# Shaping a nanobody against a bacterial ABM domain protein

The target is a bacterial protein containing an ABM domain. The site is a helical surface where hydrophobic side chains lie beside charged and polar ones.

Target sequence: MTITKRVTFIAKEGDEAKMKELLTAMVIPSKAEDGCILYDIYQYENNPRKFMAVETWRDEVALDGHKASAHYAVYKSSYEPFCDSKYSDELEILG

Starting nanobody (VHH): QVQLVESGGGSVQAGGSLRLSCAASGRTLKDYVVAWFRQAPGKERENVAVILALSGLTYYAESVKGRFTISRDNAKNTVYLQMNSLKPEDTAVYYCAAIPTGYYSGSRGGQSLYWGQGTQVTVSS

Co-folded model of the target and the binder:
Amino acid sequence: MTITKRVTFIAKEGDEAKMKELLTAMVIPSKAEDGCILYDIYQYENNPRKFMAVETWRDEVALDGHKASAHYAVYKSSYEPFCDSKYSDELEILG
Amino acid sequence: QVQLVESGGGSVQAGGSLRLSCAASGRTLKDYVVAWFRQAPGKERENVAVILALSGLTYYAESVKGRFTISRDNAKNTVYLQMNSLKPEDTAVYYCAAIPTGYYSGSRGGQSLYWGQGTQVTVSS
Repeated sequence: MTITKRVTFIAKEGDEAKMKELLTAMVIPSKAEDGCILYDIYQYENNPRKFMAVETWRDEVALDGHKASAHYAVYKSSYEPFCDSKYSDELEILG
Repeated sequence: QVQLVESGGGSVQAGGSLRLSCAASGRTLKDYVVAWFRQAPGKERENVAVILALSGLTYYAESVKGRFTISRDNAKNTVYLQMNSLKPEDTAVYYCAAIPTGYYSGSRGGQSLYWGQGTQVTVSS
């Protein structure tokens, strides 16, 4: 059973470009992972502080591999100083 | 393709300093987030420092904050890790990694980040 997650980030005011750079660095390496079905990062058009990741993994093993990756470690160690809030939801694909 | 070579490791007494270099060839590092990792025997690899490509901002693991400094010299295509006030717990193999920040142009399933082969740092008490 696939795992689909949405993760929302709200950057601190003035740190939008830093958050964008950090999240963008996740895209290419995440899409290259075995078991990555979907990995897209968005910035809201009318709120430059707000970003969203939507990701789908083949199974829990694939997601665990993502969390163990070097690019994930870089993101995890670096994002908090730029981030006002972060929250996530687990999703079920309907269509 | 980017090839990374670390250098500058060695043995030093506690309280001493070392400067590691991560020299790149093949492509310029200006478009890469560069990070230093370390791995002590029997332990998991950990991220110790990061330098962003565009902004040049830096981040450090709490265990090295205030003692280590990462820097970038784009003219030399090299990233450095200055390690001051070294402790025996800093003993590890140190690796640099380059993570692309731009559009991936290429075949599906290609390698997306690059590693050096590592340089040993040993800190004796």

All structures and outcomes here are computed predictions rather than measurements, and real binding may differ. Residues are numbered sequentially along each chain, not by an antibody scheme.

At the start, the binder's CDR2 loop lies against target Lys18, Glu21 and Phe82, its CDR3 loop reaches target Ala25, Ile28 and Pro29, and its framework meets the target helix around Ala70 and Val74. Each variant carries replacements in the binder and is compared with the template, the best design so far.

## 1. I99L

Q: What does I99L, in CDR3, do?

A: The variant ranks worse. Binder Ile99 sits against target Ala25, His71 and Val74, and with leucine the binder cannot be placed reliably. Leucine is equally large but branches farther from the backbone, so shape may matter here.

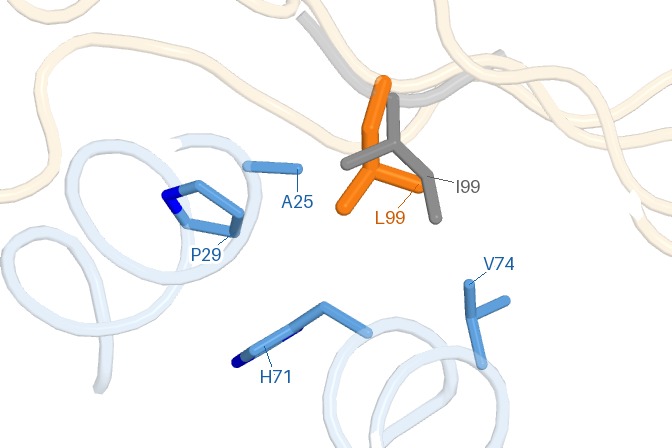
I99L laid onto the template's pose, with the old side chain gray, the new one orange and target Ala25, Pro29, His71 and Val74 blue. Dashes in these pictures mark polar contacts in a single prediction; a bond that most other predictions lack is treated as absent in the text.

## 2. I99S

Q: How does a small polar side chain, I99S, fare here?

A: It is predicted to diminish binding. The binder's position becomes uncertain, but serine probably cannot cover target Ala25 and Val74 as the hydrophobic isoleucine does.

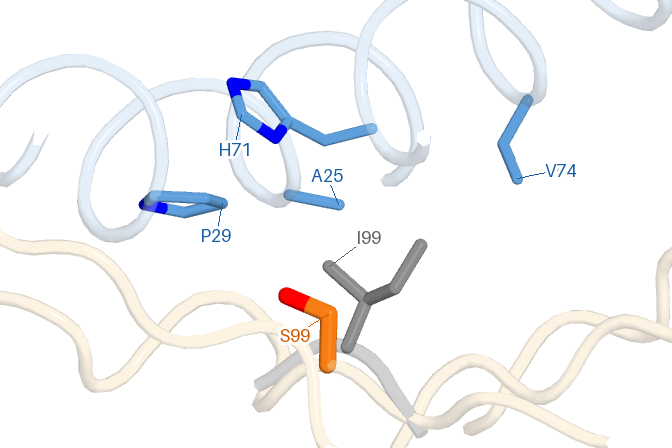
I99S laid onto the template's pose, near target Ala25, Pro29, His71 and Val74.

## 3. I99V

Q: What about valine, I99V?

A: A weaker binder is expected, again without a dependable pose. Valine branches like isoleucine but is a carbon shorter. Together, these replacements suggest that the patch needs both the reach and the shape of binder Ile99, which stays.

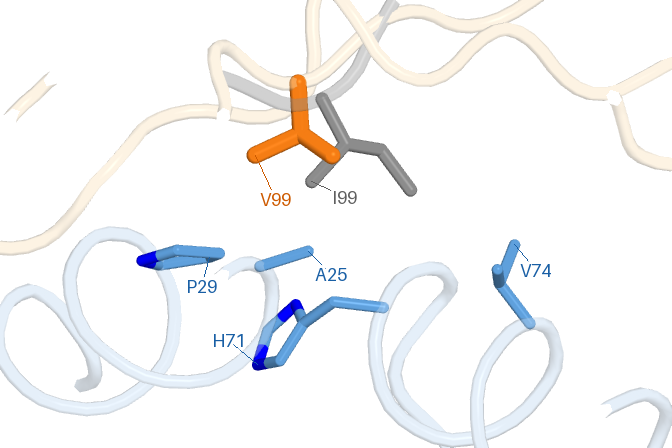
I99V laid onto the template's pose, beside target Ala25, Pro29, His71 and Val74.

## 4. L113Y

Q: What follows from L113Y, near the end of CDR3?

A: This ranks worse. Binder Leu113 only grazes target Ala70 and His71. A rigid tyrosine ring may fit poorly there, but the variant's placement is too uncertain to show why.

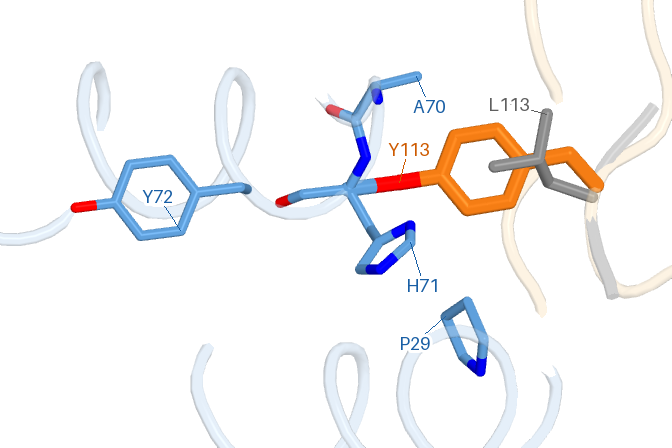
L113Y with target Pro29, Ala70, His71 and Tyr72.

## 5. L54Y+S112N+L113Q

Q: How does L54Y+S112N+L113Q, spanning CDR2 and CDR3, compare?

A: The combination is predicted to diminish binding. In the template, binder Leu54 rests against target Glu21 and hydrogen-bonds to it through the backbone. Binder Ser112 meets target Ile28 and Pro29, while binder Leu113 skims the surface. Both leucines give way to more polar residues, but no reliable complex emerges and no single replacement can be blamed.

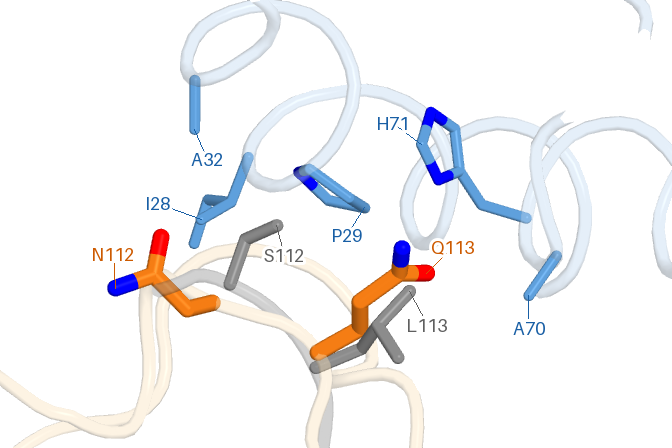
S112N and L113Q with target Ile28, Pro29, Ala32, Ala70 and His71.

## 6. L57Y

Q: What happens when L57Y puts an aromatic ring into CDR2?

A: The variant ranks far better. Binder Tyr57 contacts target Lys18 and Phe82, as leucine did, and binder Leu52 now reaches that lysine too. The broad ring probably covers the phenylalanine and the lysine's hydrocarbon stem more fully. L57Y is carried forward in the new template.

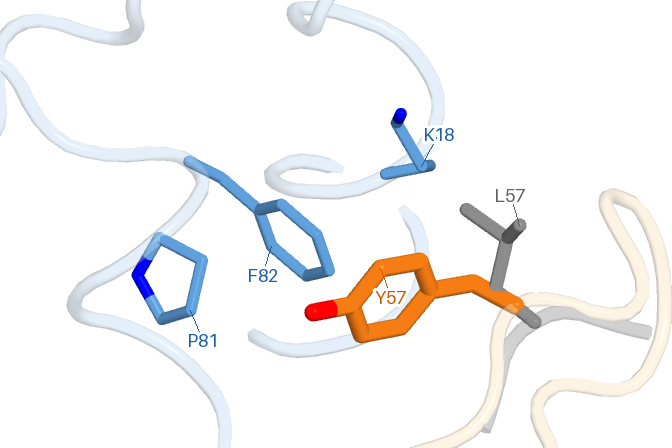
L57Y with target Lys18, Pro81 and Phe82.

## 7. L52K+L54K+Y57F

Q: What is the effect of L52K+L54K+Y57F, all in CDR2?

A: A far weaker binder is expected, and its position is unresolved. In the template, these residues together cover target Lys18, Glu21 and Phe82. Lysine could pair with the glutamate, but burying charge beside the target's own lysine may be costly. The lost tyrosine hydroxyl could also contribute.

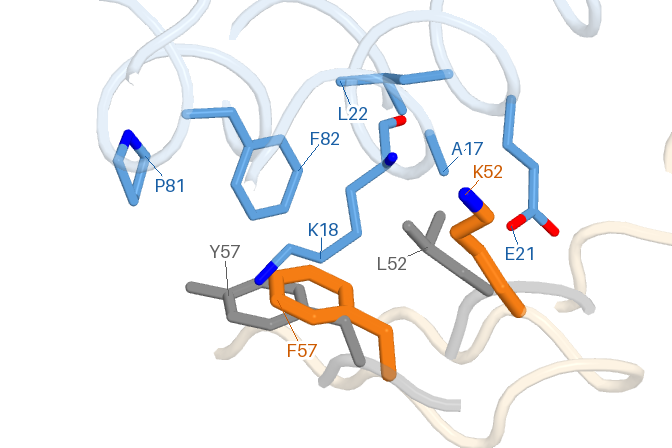
L52K and Y57F laid onto the template's pose, near target Lys18, Glu21, Leu22 and Phe82.

## 8. L54K+T101Q+Q111I

Q: Where does L54K+T101Q+Q111I rank?

A: It ranks about level with the template, which stays. Binder Lys54 keeps leucine's contact and backbone hydrogen bond with target Glu21, as expected for a bond that needs no particular side chain. In CDR3, Gln101 hydrogen-bonds to the backbone of that glutamate, which threonine only brushed, while binder position 111 has no lasting contact before or after. This hints that L54K alone does not explain variant 7.

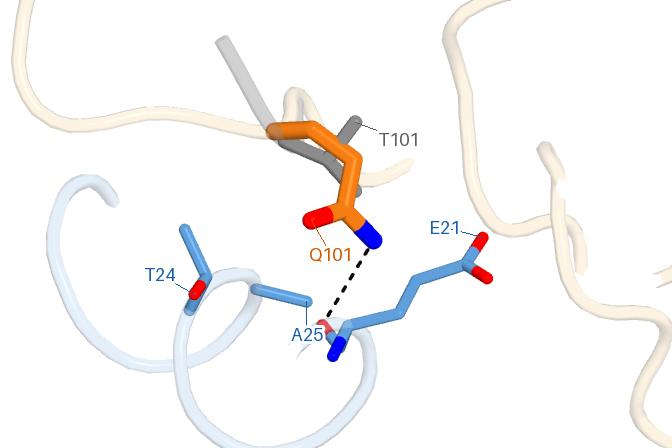
T101Q with target Glu21, Thr24 and Ala25.

## 9. R108Y

Q: What does exchanging a CDR3 charge for a ring, R108Y, do?

A: Predicted binding hardly changes, and the template is kept. Binder Arg108 has no steady partner, and tyrosine only skims target Ile28, probably too lightly to matter.

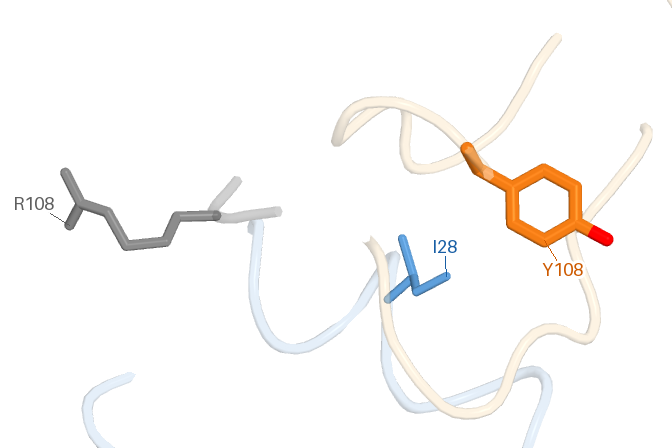
R108Y near target Ile28, with the template laid onto the variant's pose.

## 10. P100L

Q: How does CDR3 respond to P100L?

A: The replacement is predicted to diminish binding sharply. Binder Pro100 lies against target Ile28, whereas leucine merely grazes target Ala25 and Ile28. Elsewhere, binder Leu52 loses target Lys18 and Phe82, and binder Leu113 loses target His71. Proline restricts the backbone, so it may hold a loop shape that seats the whole nanobody.

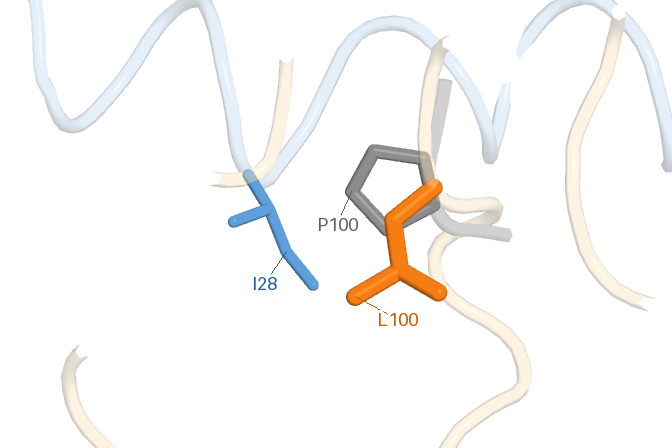
P100L beside target Ile28.

## 11. S55D

Q: What comes of a negative charge in CDR2, S55D?

A: The ranking is about the same, so the template stands. Binder Ser55 touches target Lys18 and makes a backbone hydrogen bond to target Glu21. Aspartate instead forms a salt bridge with the lysine, while binder Leu54 shifts its packing from target Glu21 to Ala17 and Lys18. The gains and losses may simply cancel.

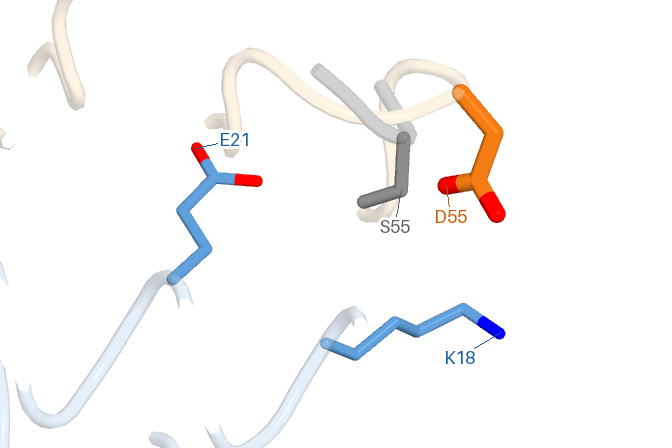
S55D with target Lys18 and Glu21.

## 12. Y57L+Y59P+P100F

Q: How does Y57L+Y59P+P100F, across CDR2 and CDR3, fare?

A: It ranks far worse. Binder Leu57 keeps target Phe82 but loses Lys18, binder Pro59 keeps target Ser78 but loses Ser77, and binder Phe100 scarcely reaches target Ile28. Binder Leu52 and Ser55 also lose packing, although the serine gains a hydrogen bond to target Glu21. The result agrees with variants 6 and 10, but each replacement's share is unknown.

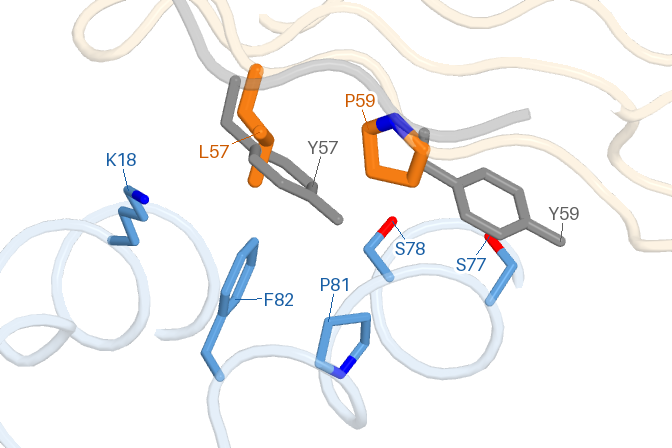
Y57L and Y59P with target Lys18, Ser77, Ser78, Pro81 and Phe82.

## 13. V50Y+Y59L+Q111W

Q: What does V50Y+Y59L+Q111W do?

A: The variant is expected to bind far more weakly. In the template, binder Val50 meets target Val74, binder Tyr59 lies along target Ser77 and Ser78, and binder Gln111 has no regular partner. Added bulk or the lost ring could disturb the fit, but without a trustworthy pose the cause remains open.

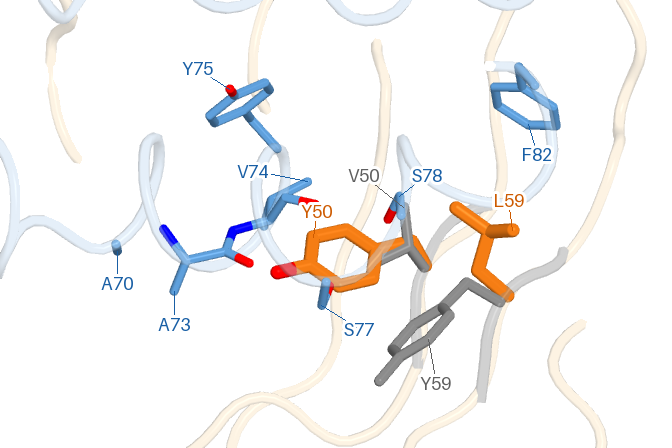
V50Y and Y59L laid onto the template's pose, near target Val74, Ser77, Ser78 and Phe82.

## 14. Y104F

Q: What happens when Y104F removes a hydroxyl from CDR3?

A: Little change in binding is predicted, and tyrosine is retained. Binder Tyr104 touches target Ile28, while phenylalanine makes no persistent contact. That interaction seems to contribute little in this template.

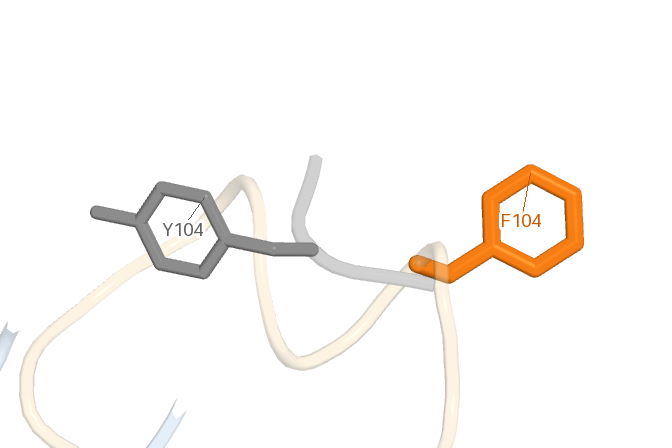
Y104F with the template laid onto the variant's pose and no target residue close enough to draw.

## 15. V33I+G56D+T101N

Q: How does V33I+G56D+T101N, with a replacement in each CDR, compare?

A: It is predicted to boost binding greatly. Binder Val33 and Thr101 only brushed the target. Now Ile33 nestles against target Glu21 and Leu22, and Asn101 hydrogen-bonds to target Thr24 while resting against it and Ala25. Binder Asp56, like the glycine before it, has no steady contact.

Nearby, binder Tyr103 gains packing and a hydrogen bond with target Lys20, and binder Pro100 takes over from Ser112 in touching target Pro29. Longer hydrophobic reach and a well-placed amide plausibly tighten the fit, though no replacement is tested alone. All three join L57Y in the template.

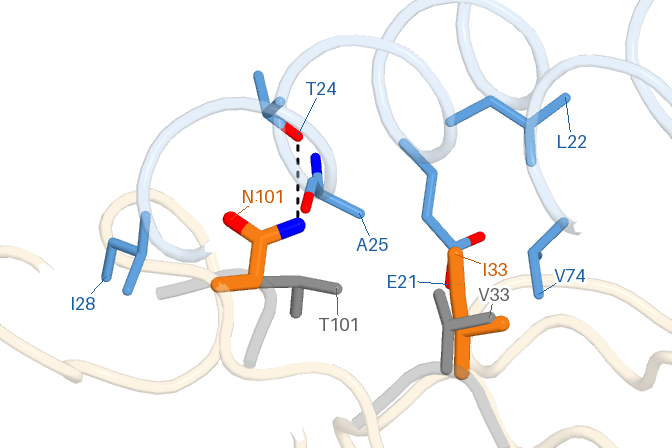
V33I and T101N with target Glu21, Leu22, Thr24, Ala25, Ile28 and Val74.

## 16. V50W+S55D+R108Y

Q: What results from V50W+S55D+R108Y?

A: The variant ranks far worse. Binder Trp50 keeps valine's contact with target Val74, extends to target Ser77 and Ser78, and hydrogen-bonds to the latter. However, the bond from binder Asn47 to target Ser77 disappears. Binder Asp55 again pairs with target Lys18, and binder position 108 grazes target Ile28 before and after.

S55D and R108Y were each neutral on the previous template, so crowding by tryptophan is a reasonable but unproven explanation. New contacts do not guarantee a better fit.

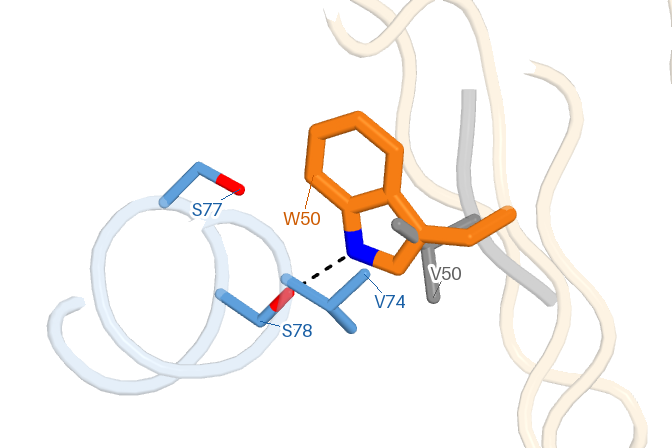
V50W with target Val74, Ser77 and Ser78.

## 17. G109F

Q: What is the effect of G109F in CDR3?

A: A much weaker binder is expected. Binder Gly109 lightly touches target Ile28, and phenylalanine finds no stable partner. Binder Ser112 regains target Pro29, but binder Asn101 loses its hydrogen bond to target Thr24 and its packing against Thr24 and Ala25. Glycine allows backbone angles that other residues resist, so replacing it may reshape the loop.

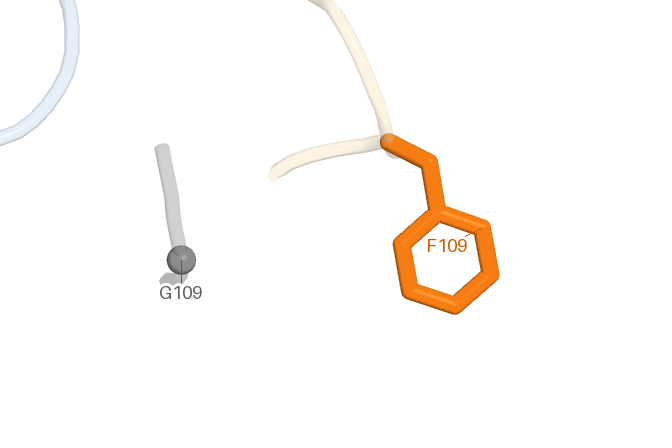
G109F with the template laid onto the variant's pose and no target residue near enough to draw.

## What this target wants from a binder

The best design is variant 15, which carries V33I+G56D+L57Y+T101N. It ranks far better than the start, and its interface is predicted with confidence.

Final sequence: QVQLVESGGGSVQAGGSLRLSCAASGRTLKDYIVAWFRQAPGKERENVAVILALSDYTYYAESVKGRFTISRDNAKNTVYLQMNSLKPEDTAVYYCAAIPNGYYSGSRGGQSLYWGQGTQVTVSS

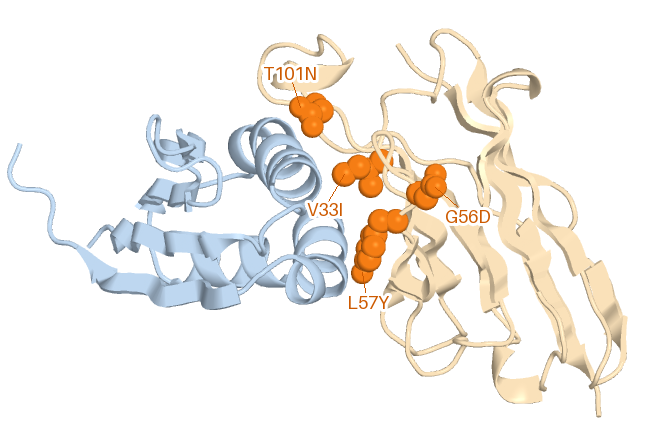
The final complex, with the target pale blue, the binder pale orange and the side chains that differ from the start as orange spheres.

The predictions favor closely fitted hydrophobic side chains. Around target Lys18, Leu22 and Phe82, that means an aromatic binder Tyr57, the clearest individual gain, supported by aliphatic Leu52 and Ile33. At target Ala25 and Val74, binder Ile99 is preferred over leucine, valine and serine. Compact binder Val50 and framework Phe37 and Trp115 cover the adjoining helical surface.

Hydrogen bonds complete the modelled interface. The binder backbone at Ala53 and Leu54 engages target Glu21, while binder Asn101, Tyr103 and Asn47 offer polar groups to target Thr24, Lys20 and Ser77, respectively. Binder Gln111 pairs backbone to backbone with target Ile28. The evidence for binder Ile33, Asp56 and Asn101 applies only to the set.

The predictions also favor keeping binder Pro100 and Gly109, probably for loop shape. They disfavor tyrosine at binder position 113 and, on evidence from combinations only, large rings at 50, lysine at 52 and the loss of Tyr59. An added salt bridge or hydrogen bond seems to offer little when it displaces contacts already in place.